User: The target is a probable nicotinate-nucleotide adenylyltransferase from Helicobacter: MNTMNSVLKYKELALYGGSFDPLHKAHLAIIEQTLELLPSAKLIVLPAYQNPFKKPCFLDAQTRFKELERALKGIDRVLLSDFEIKQERAVPTIESVLHFQKLYHPQTLYLVIGADCLRHLSSWTNAKELLKRVELVVFERIGYEEIQFKGHYHPLKGIDAPISSSAIRASLGV
The starting design is a 70-residue minibinder: QDFSEEQKERVREILRRVFAAQGEAGRAEEYIDALALAFLQNPNTRGFAERARANGFSDEQVAEIRRIAQ

This is the structural model for those sequences.
Amino acid sequence: MNTMNSVLKYKELALYGGSFDPLHKAHLAIIEQTLELLPSAKLIVLPAYQNPFKKPCFLDAQTRFKELERALKGIDRVLLSDFEIKQERAVPTIESVLHFQKLYHPQTLYLVIGADCLRHLSSWTNAKELLKRVELVVFERIGYEEIQFKGHYHPLKGIDAPISSSAIRASLGV
Amino acid sequence: QDFSEEQKERVREILRRVFAAQGEAGRAEEYIDALALAFLQNPNTRGFAERARANGFSDEQVAEIRRIAQ
């Protein structure tokens, strides 16, 4: 337990959000490549809850969380968080960023997203503030090989991730 | 629990039919494989039928997935 009478600080923190519906090899590859790119960072894996205006996930949140627990067991520097699941609603990414900034006080906060998300990032809740608070780490997606984003980002290479859970997150404007 | 290739293929066929009916016939096979296994492992979780219906499954398809998982 690291929350009692002291502030736990992580100099570098990365957030990887997604539906993980279900968890599959591409998600694990993204996690592994992020840890390799950022050897001093802790990585928070952050399963989303879905709201009633989008198709629900195929698997309930508890099932998705348990699959993540099982798959991530023993991987160094990985933390699994139920913060978004506990809200039982769509959680804008800025809200999660603020939560983890307050909790862990990182000097650098990375946000791991797919190239498909970059096309809609300006429409995310409080996007300008979000971009001031995070460094983007972007993984490639089939069909999104030509990135049209003018801001700075850190590419993840060697990932051939199919379109799946990321499309759901992009459509939610998170 | 281990599931046979026949069980997995039966569920994959159901998934392909559902996705095709929604204009999503091009979903990656790796995703279909993962989802079929997840359904076989979790056929009776709370709200399964409701979420499946919302995702375009018929009640008959849900019942079939549950039978395959037995």
Where does it sit?

Expert: Mainly against two target loops, one carrying Pro22 and His24, the other Pro56, Phe58 and Leu59. Binder helix 2 spans both, while helices 1 and 3 help surround target Phe58. All structures and outcomes here are computed predictions, untested by experiment.

User: The first trial swaps Y31F and R51K in the binder. What do the original residues do, and what follows?

Expert: Tyr31, in helix 2, hydrogen-bonds to target Asp21's backbone and touches Pro22 and His24. Arg51, in helix 3, lies along target Pro56 and Leu59, bonds to Phe58's backbone and forms a salt bridge with Asp60. The variant ranks far lower than the start. It has no reliable pose, so contacts cannot explain the drop.

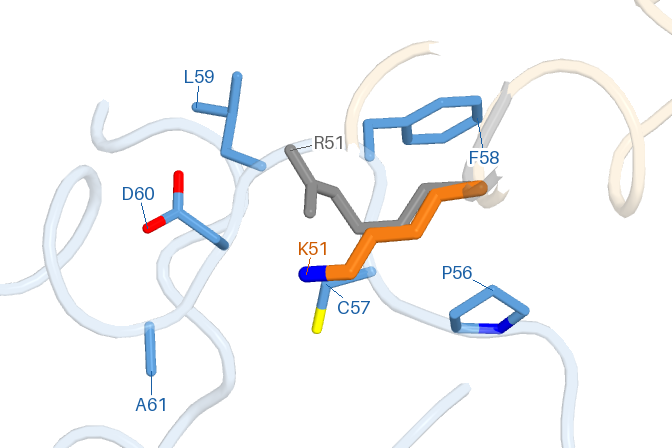
R51K is shown near target Phe58 and Asp60, with the old side chain gray, the new one orange and target residues blue. Throughout, dashed lines are the polar contacts of just the one model drawn; the description keeps to bonds found in a majority of the models.

User: What about D33E and A34F in helix 2?

Expert: Asp33 has no lasting contact, and Ala34 grazes target Pro22, Leu23 and His24. Predicted binding is weaker, so the start remains the current lead. Glu33 stays free, Phe34 meets target His24 and Lys25, and binder Glu30 pairs with that lysine. These added contacts leave the loss unexplained.

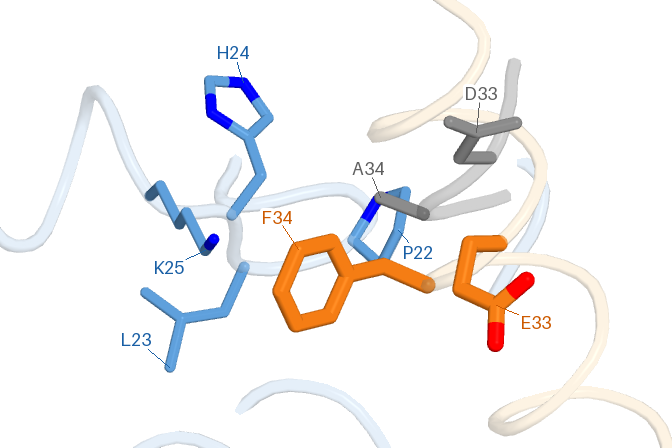
A34F and D33E are shown with target Pro22 through Lys25.

User: And R27K with R51Y?

Expert: Loop residue Arg27 brushes target Ser164, while Arg51 holds the target's Phe58 loop. This pair ranks far below the current lead. No dependable placement emerges, and neither swap can be blamed alone.

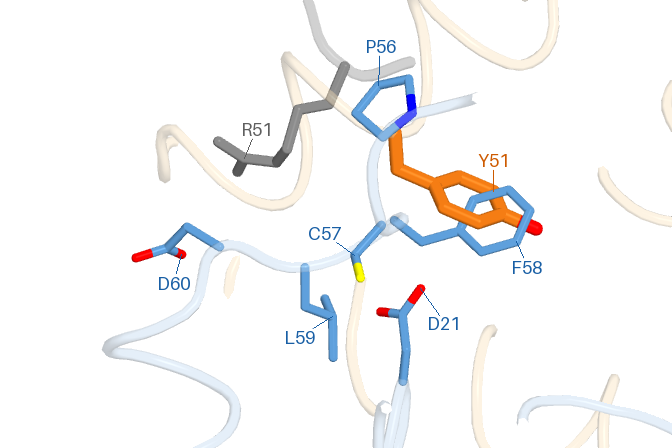
R51Y is shown beside target Pro56 through Asp60.

User: How do A28P and Y31F fare?

Expert: Ala28, in a loop, rests on target Pro162, and Tyr31 bonds to target Asp21's backbone. The design ranks higher and becomes the current lead, carrying both swaps forward. Pro28 still meets Pro162, Phe31 lies against target Pro22 and Phe58, and binder Glu30 gains contacts with target His24 and Lys25. Proline may stiffen the loop, and phenylalanine may suit its nonpolar neighbors, but their effects are not separated.

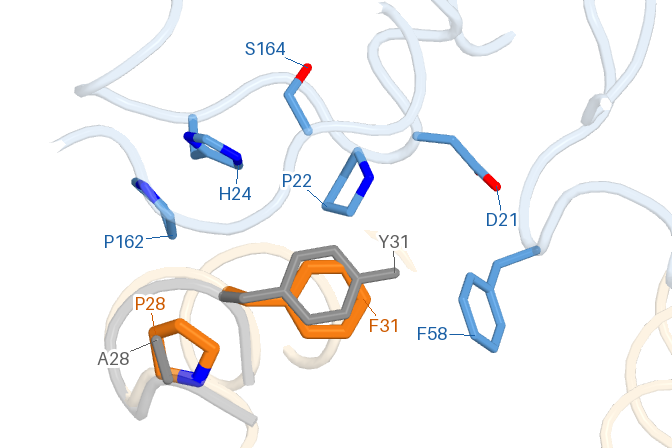
Y31F and A28P are shown with target Pro22, Phe58 and Pro162.

User: What happens with E30D and Q41R?

Expert: Both are in helix 2. Glu30 hydrogen-bonds to target His24 and the backbone of Lys25 and Ala26, while Gln41 just reaches target Glu67. The variant is predicted to bind more tightly, and both swaps join the current lead. Asp30 keeps the His24 bond and touches Lys25. Arg41 forms a salt bridge with Glu67, though it lies against the target's like-charged Arg70. Binder Asn42 gains bonds to target Lys66 and Glu67, while Arg51 loses its salt bridge. The new polar network may outweigh that loss.

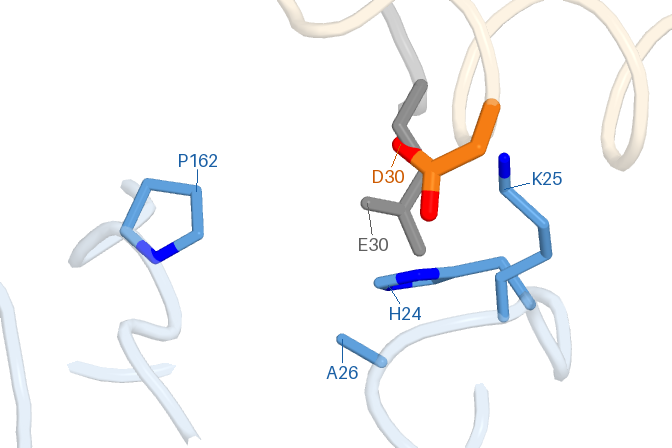
E30D is shown with target His24, Lys25 and Ala26.

User: What do L35F and A38N do?

Expert: In mid-helix 2, Leu35 contacts target Pro22 and Phe58, and Ala38 contacts target Leu59. The ranking falls sharply. The binder finds no convincing pose, perhaps because larger side chains crowd this close-fitting face.

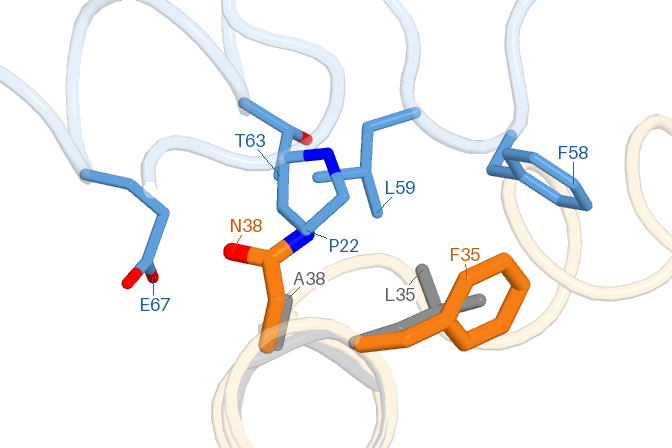
L35F and A38N are shown with target Pro22, Phe58 and Leu59.

User: How about R41I with A54L?

Expert: Arg41 pairs with target Glu67, and Ala54, in helix 3, touches target Pro56. Weaker binding is predicted. Leu54 still meets Pro56, but Ile41 hardly reaches Glu67, and binder Asn42 loses its hydrogen bonds. Losing that network plausibly costs more than binder Arg51 recovers by pairing with target Asp60 again.

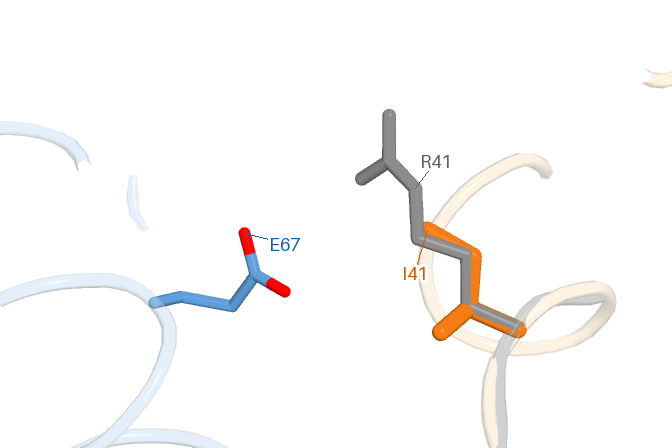
R41I is shown with target Glu67.

User: And F39Q with R51H?

Expert: Phe39, in helix 2, covers target Phe58 and Leu59, and Arg51 bonds to that loop's backbone. This trial ranks far lower, with no trustworthy pose. Removing a hydrophobic ring could matter, but so could the histidine.

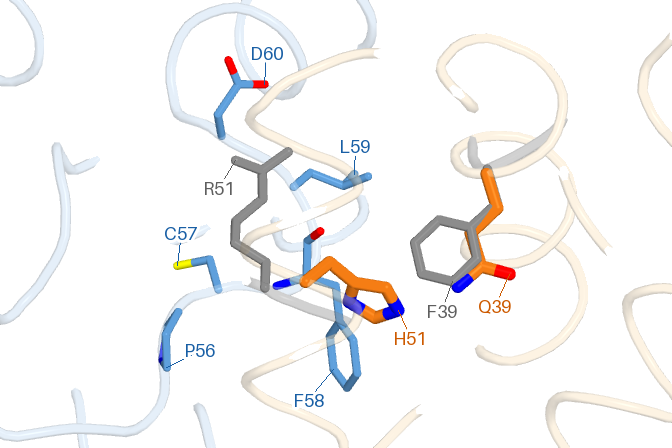
R51H and F39Q are shown with target Phe58, Leu59 and Asp60.

User: What comes of T45Q and A54D?

Expert: Loop residue Thr45 skims target Asp60 and Thr63, and Ala54 sits on target Pro56. The variant is predicted to bind much more weakly. It docks differently, with Gln45 on Pro56 and Asp54 forming a backbone bond with target Ala167 and a salt bridge with Arg169. A charge may be unwelcome against Pro56 in the earlier pose.

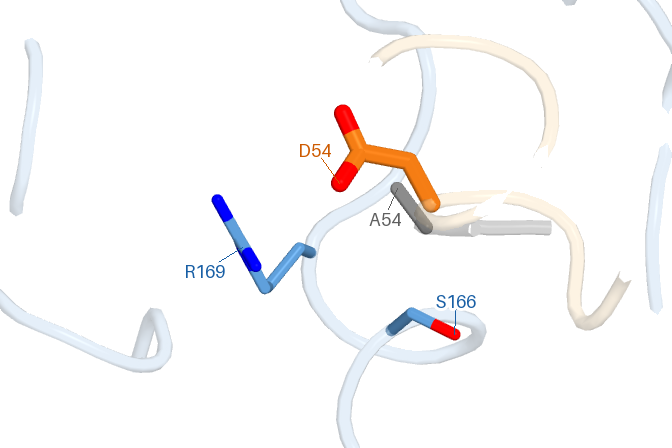
A54D is shown with target Ser166 and Arg169.

User: What about D30N and A38S?

Expert: Asp30 engages target His24 and Lys25, and Ala38 meets target Leu59. The pair ranks lower than the current lead. Ser38 keeps its contact and binder Arg51 regains its salt bridge, but Asn30 only brushes target His24, Lys25 and Ala26. An acid may suit that spot better, although the serine could also contribute.

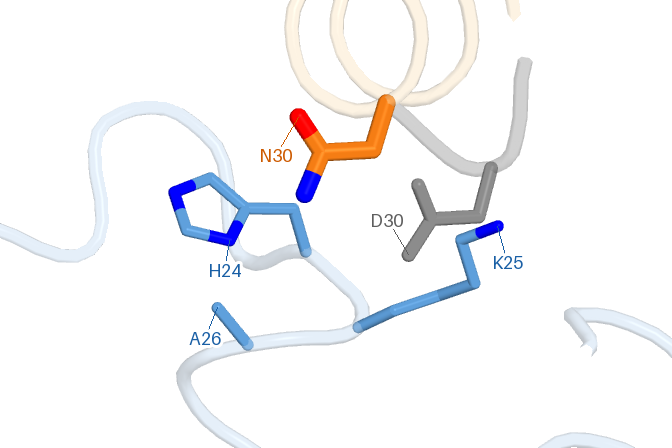
D30N is shown with target His24, Lys25 and Ala26.

User: How does F19L with A38Y turn out?

Expert: Phe19, in helix 1, leans on target Phe58, and Ala38 on target Leu59. Predicted binding weakens greatly. Leu19 scarcely reaches Phe58, while Tyr38 contacts target Pro22, Leu59 and Glu67. Binder Gln22 and Glu24 also engage target Lys55. Thinner cover over Phe58, or bulk at binder position 38, may outweigh these gains.

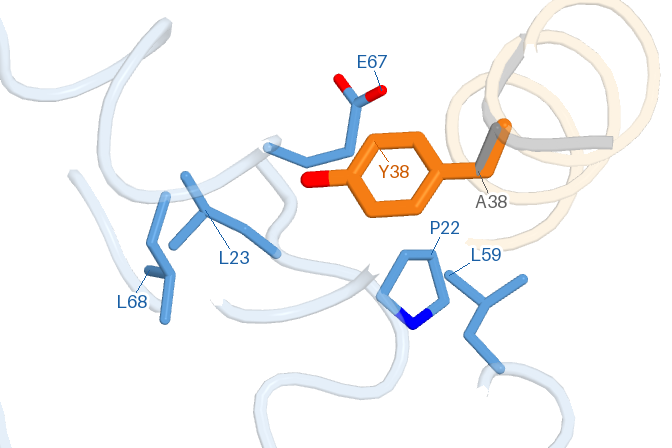
A38Y is shown with target Pro22, Leu59 and Glu67.

User: What if P28A and F31Y restore those starting residues?

Expert: In the current lead, Pro28 only grazes target Pro162, and Phe31 contacts target Pro22 and Phe58. The ranking is about the same, and the current lead stays. Ala28 has no lasting contact, and Tyr31 returns to target Asp21, Pro22 and His24, while binder Asp30 loses its His24 bond. These changes may cancel, so the earlier benefit seems to depend on context.

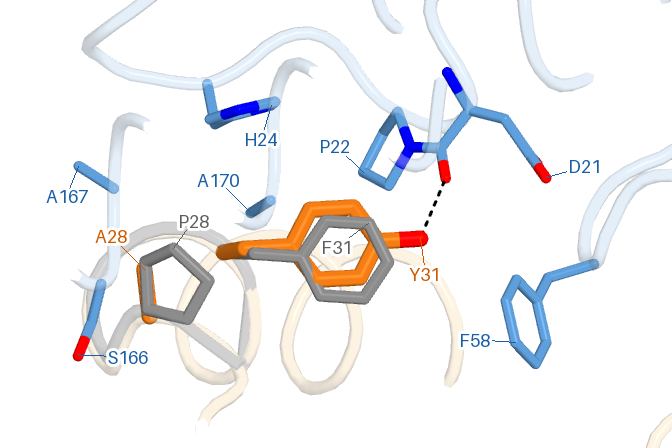
F31Y and P28A are shown with target Asp21, Pro22, His24 and Phe58.

User: And R41I with F57N?

Expert: Arg41 pairs with target Glu67, and binder Phe57, in a loop, rests against target Phe58. This design ranks far lower and lacks a reliable pose. R41I accompanies a smaller drop when paired with A54L, which suggests that losing the Phe57 ring adds harm.

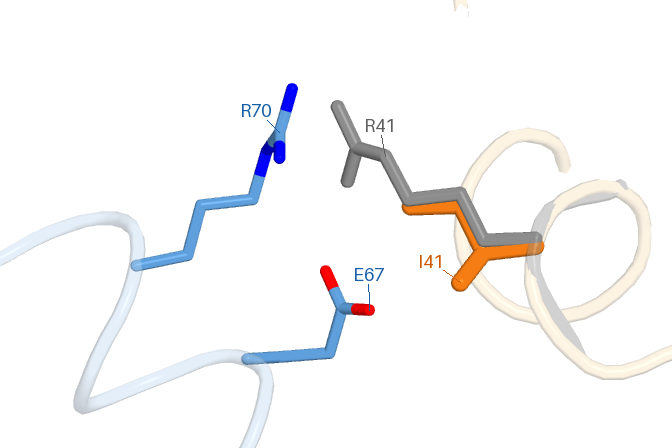
R41I is shown with target Glu67 and Arg70.

User: What do F31H and L35V give?

Expert: Phe31 and Leu35 both press against target Pro22 and Phe58. Much weaker binding is expected. His31 only skims target His24 and Phe58, Val35 keeps just Pro22, and binder Asp30 loses its His24 bond. The smaller or more polar replacements probably leave this hydrophobic patch poorly filled.

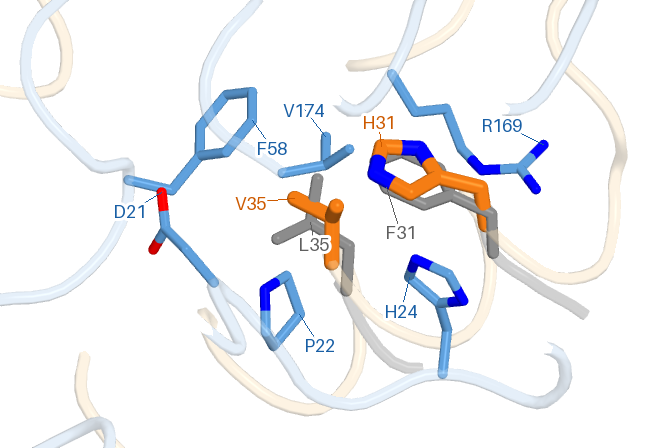
F31H and L35V are shown with target Pro22, His24 and Phe58.

User: How about Q22N and R51N?

Expert: Gln22, in helix 1, lightly touches target Lys55. Arg51 bonds to target Phe58's backbone and contacts Leu59 and Asp60. The ranking is essentially unchanged, so the current lead stands. Asn22 has no lasting contact, but Asn51 touches Phe58 and, along with binder Asn55, bonds to target Cys57's backbone. Binder Glu24 pairs with target Lys55 and binder Arg27 reaches Phe58, while Asp30 loses its contacts. The alternative backbone bonds may help replace arginine's.

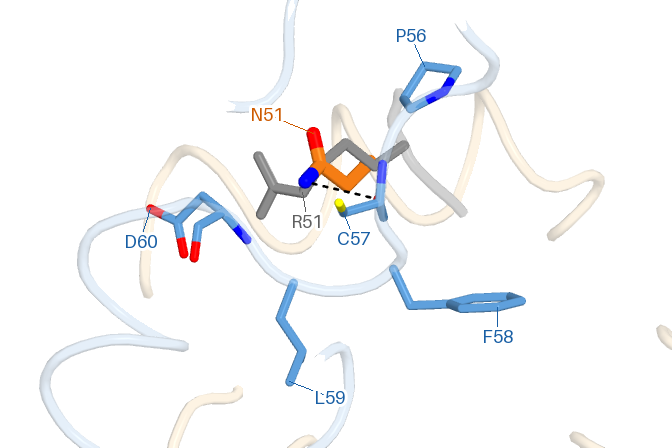
R51N is shown with target Cys57 and Phe58.

User: Which design is best overall?

Expert: The one carrying A28P, E30D, Y31F and Q41R: QDFSEEQKERVREILRRVFAAQGEAGRPEDFIDALALAFLRNPNTRGFAERARANGFSDEQVAEIRRIAQ
It ranks far higher than the start, and its interface is predicted with confidence.

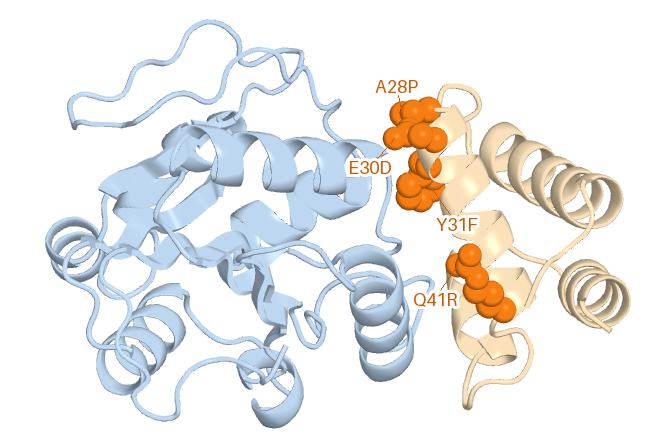
The final complex is shown with the target pale blue, the binder pale orange and side chains that differ from the start as orange spheres.

User: What does this target want from a binder?

Expert: Since the swaps come in pairs, single-position preferences are inferences. The predictions favor hydrophobic cover over target Pro22, Phe58 and Leu59, supplied by binder Phe19, Phe31, Leu35, Phe39 and Phe57, with tyrosine also workable at 31. They favor small alanines at binder positions 34, 38 and 54.

Around that core, they favor an acid at binder position 30 beside target His24 and Lys25, and binder Arg41 and Asn42 facing target Glu67. Binder positions 51 and 55 bond to the backbone of the target's Phe58 loop. Arginine or asparagine serves at 51, whereas lysine, tyrosine and histidine appear only in pairs that rank far lower.

The predictions argue against shrinking the core residues or making them polar, and against adding bulk or charge at those alanines, even when doing so creates new contacts.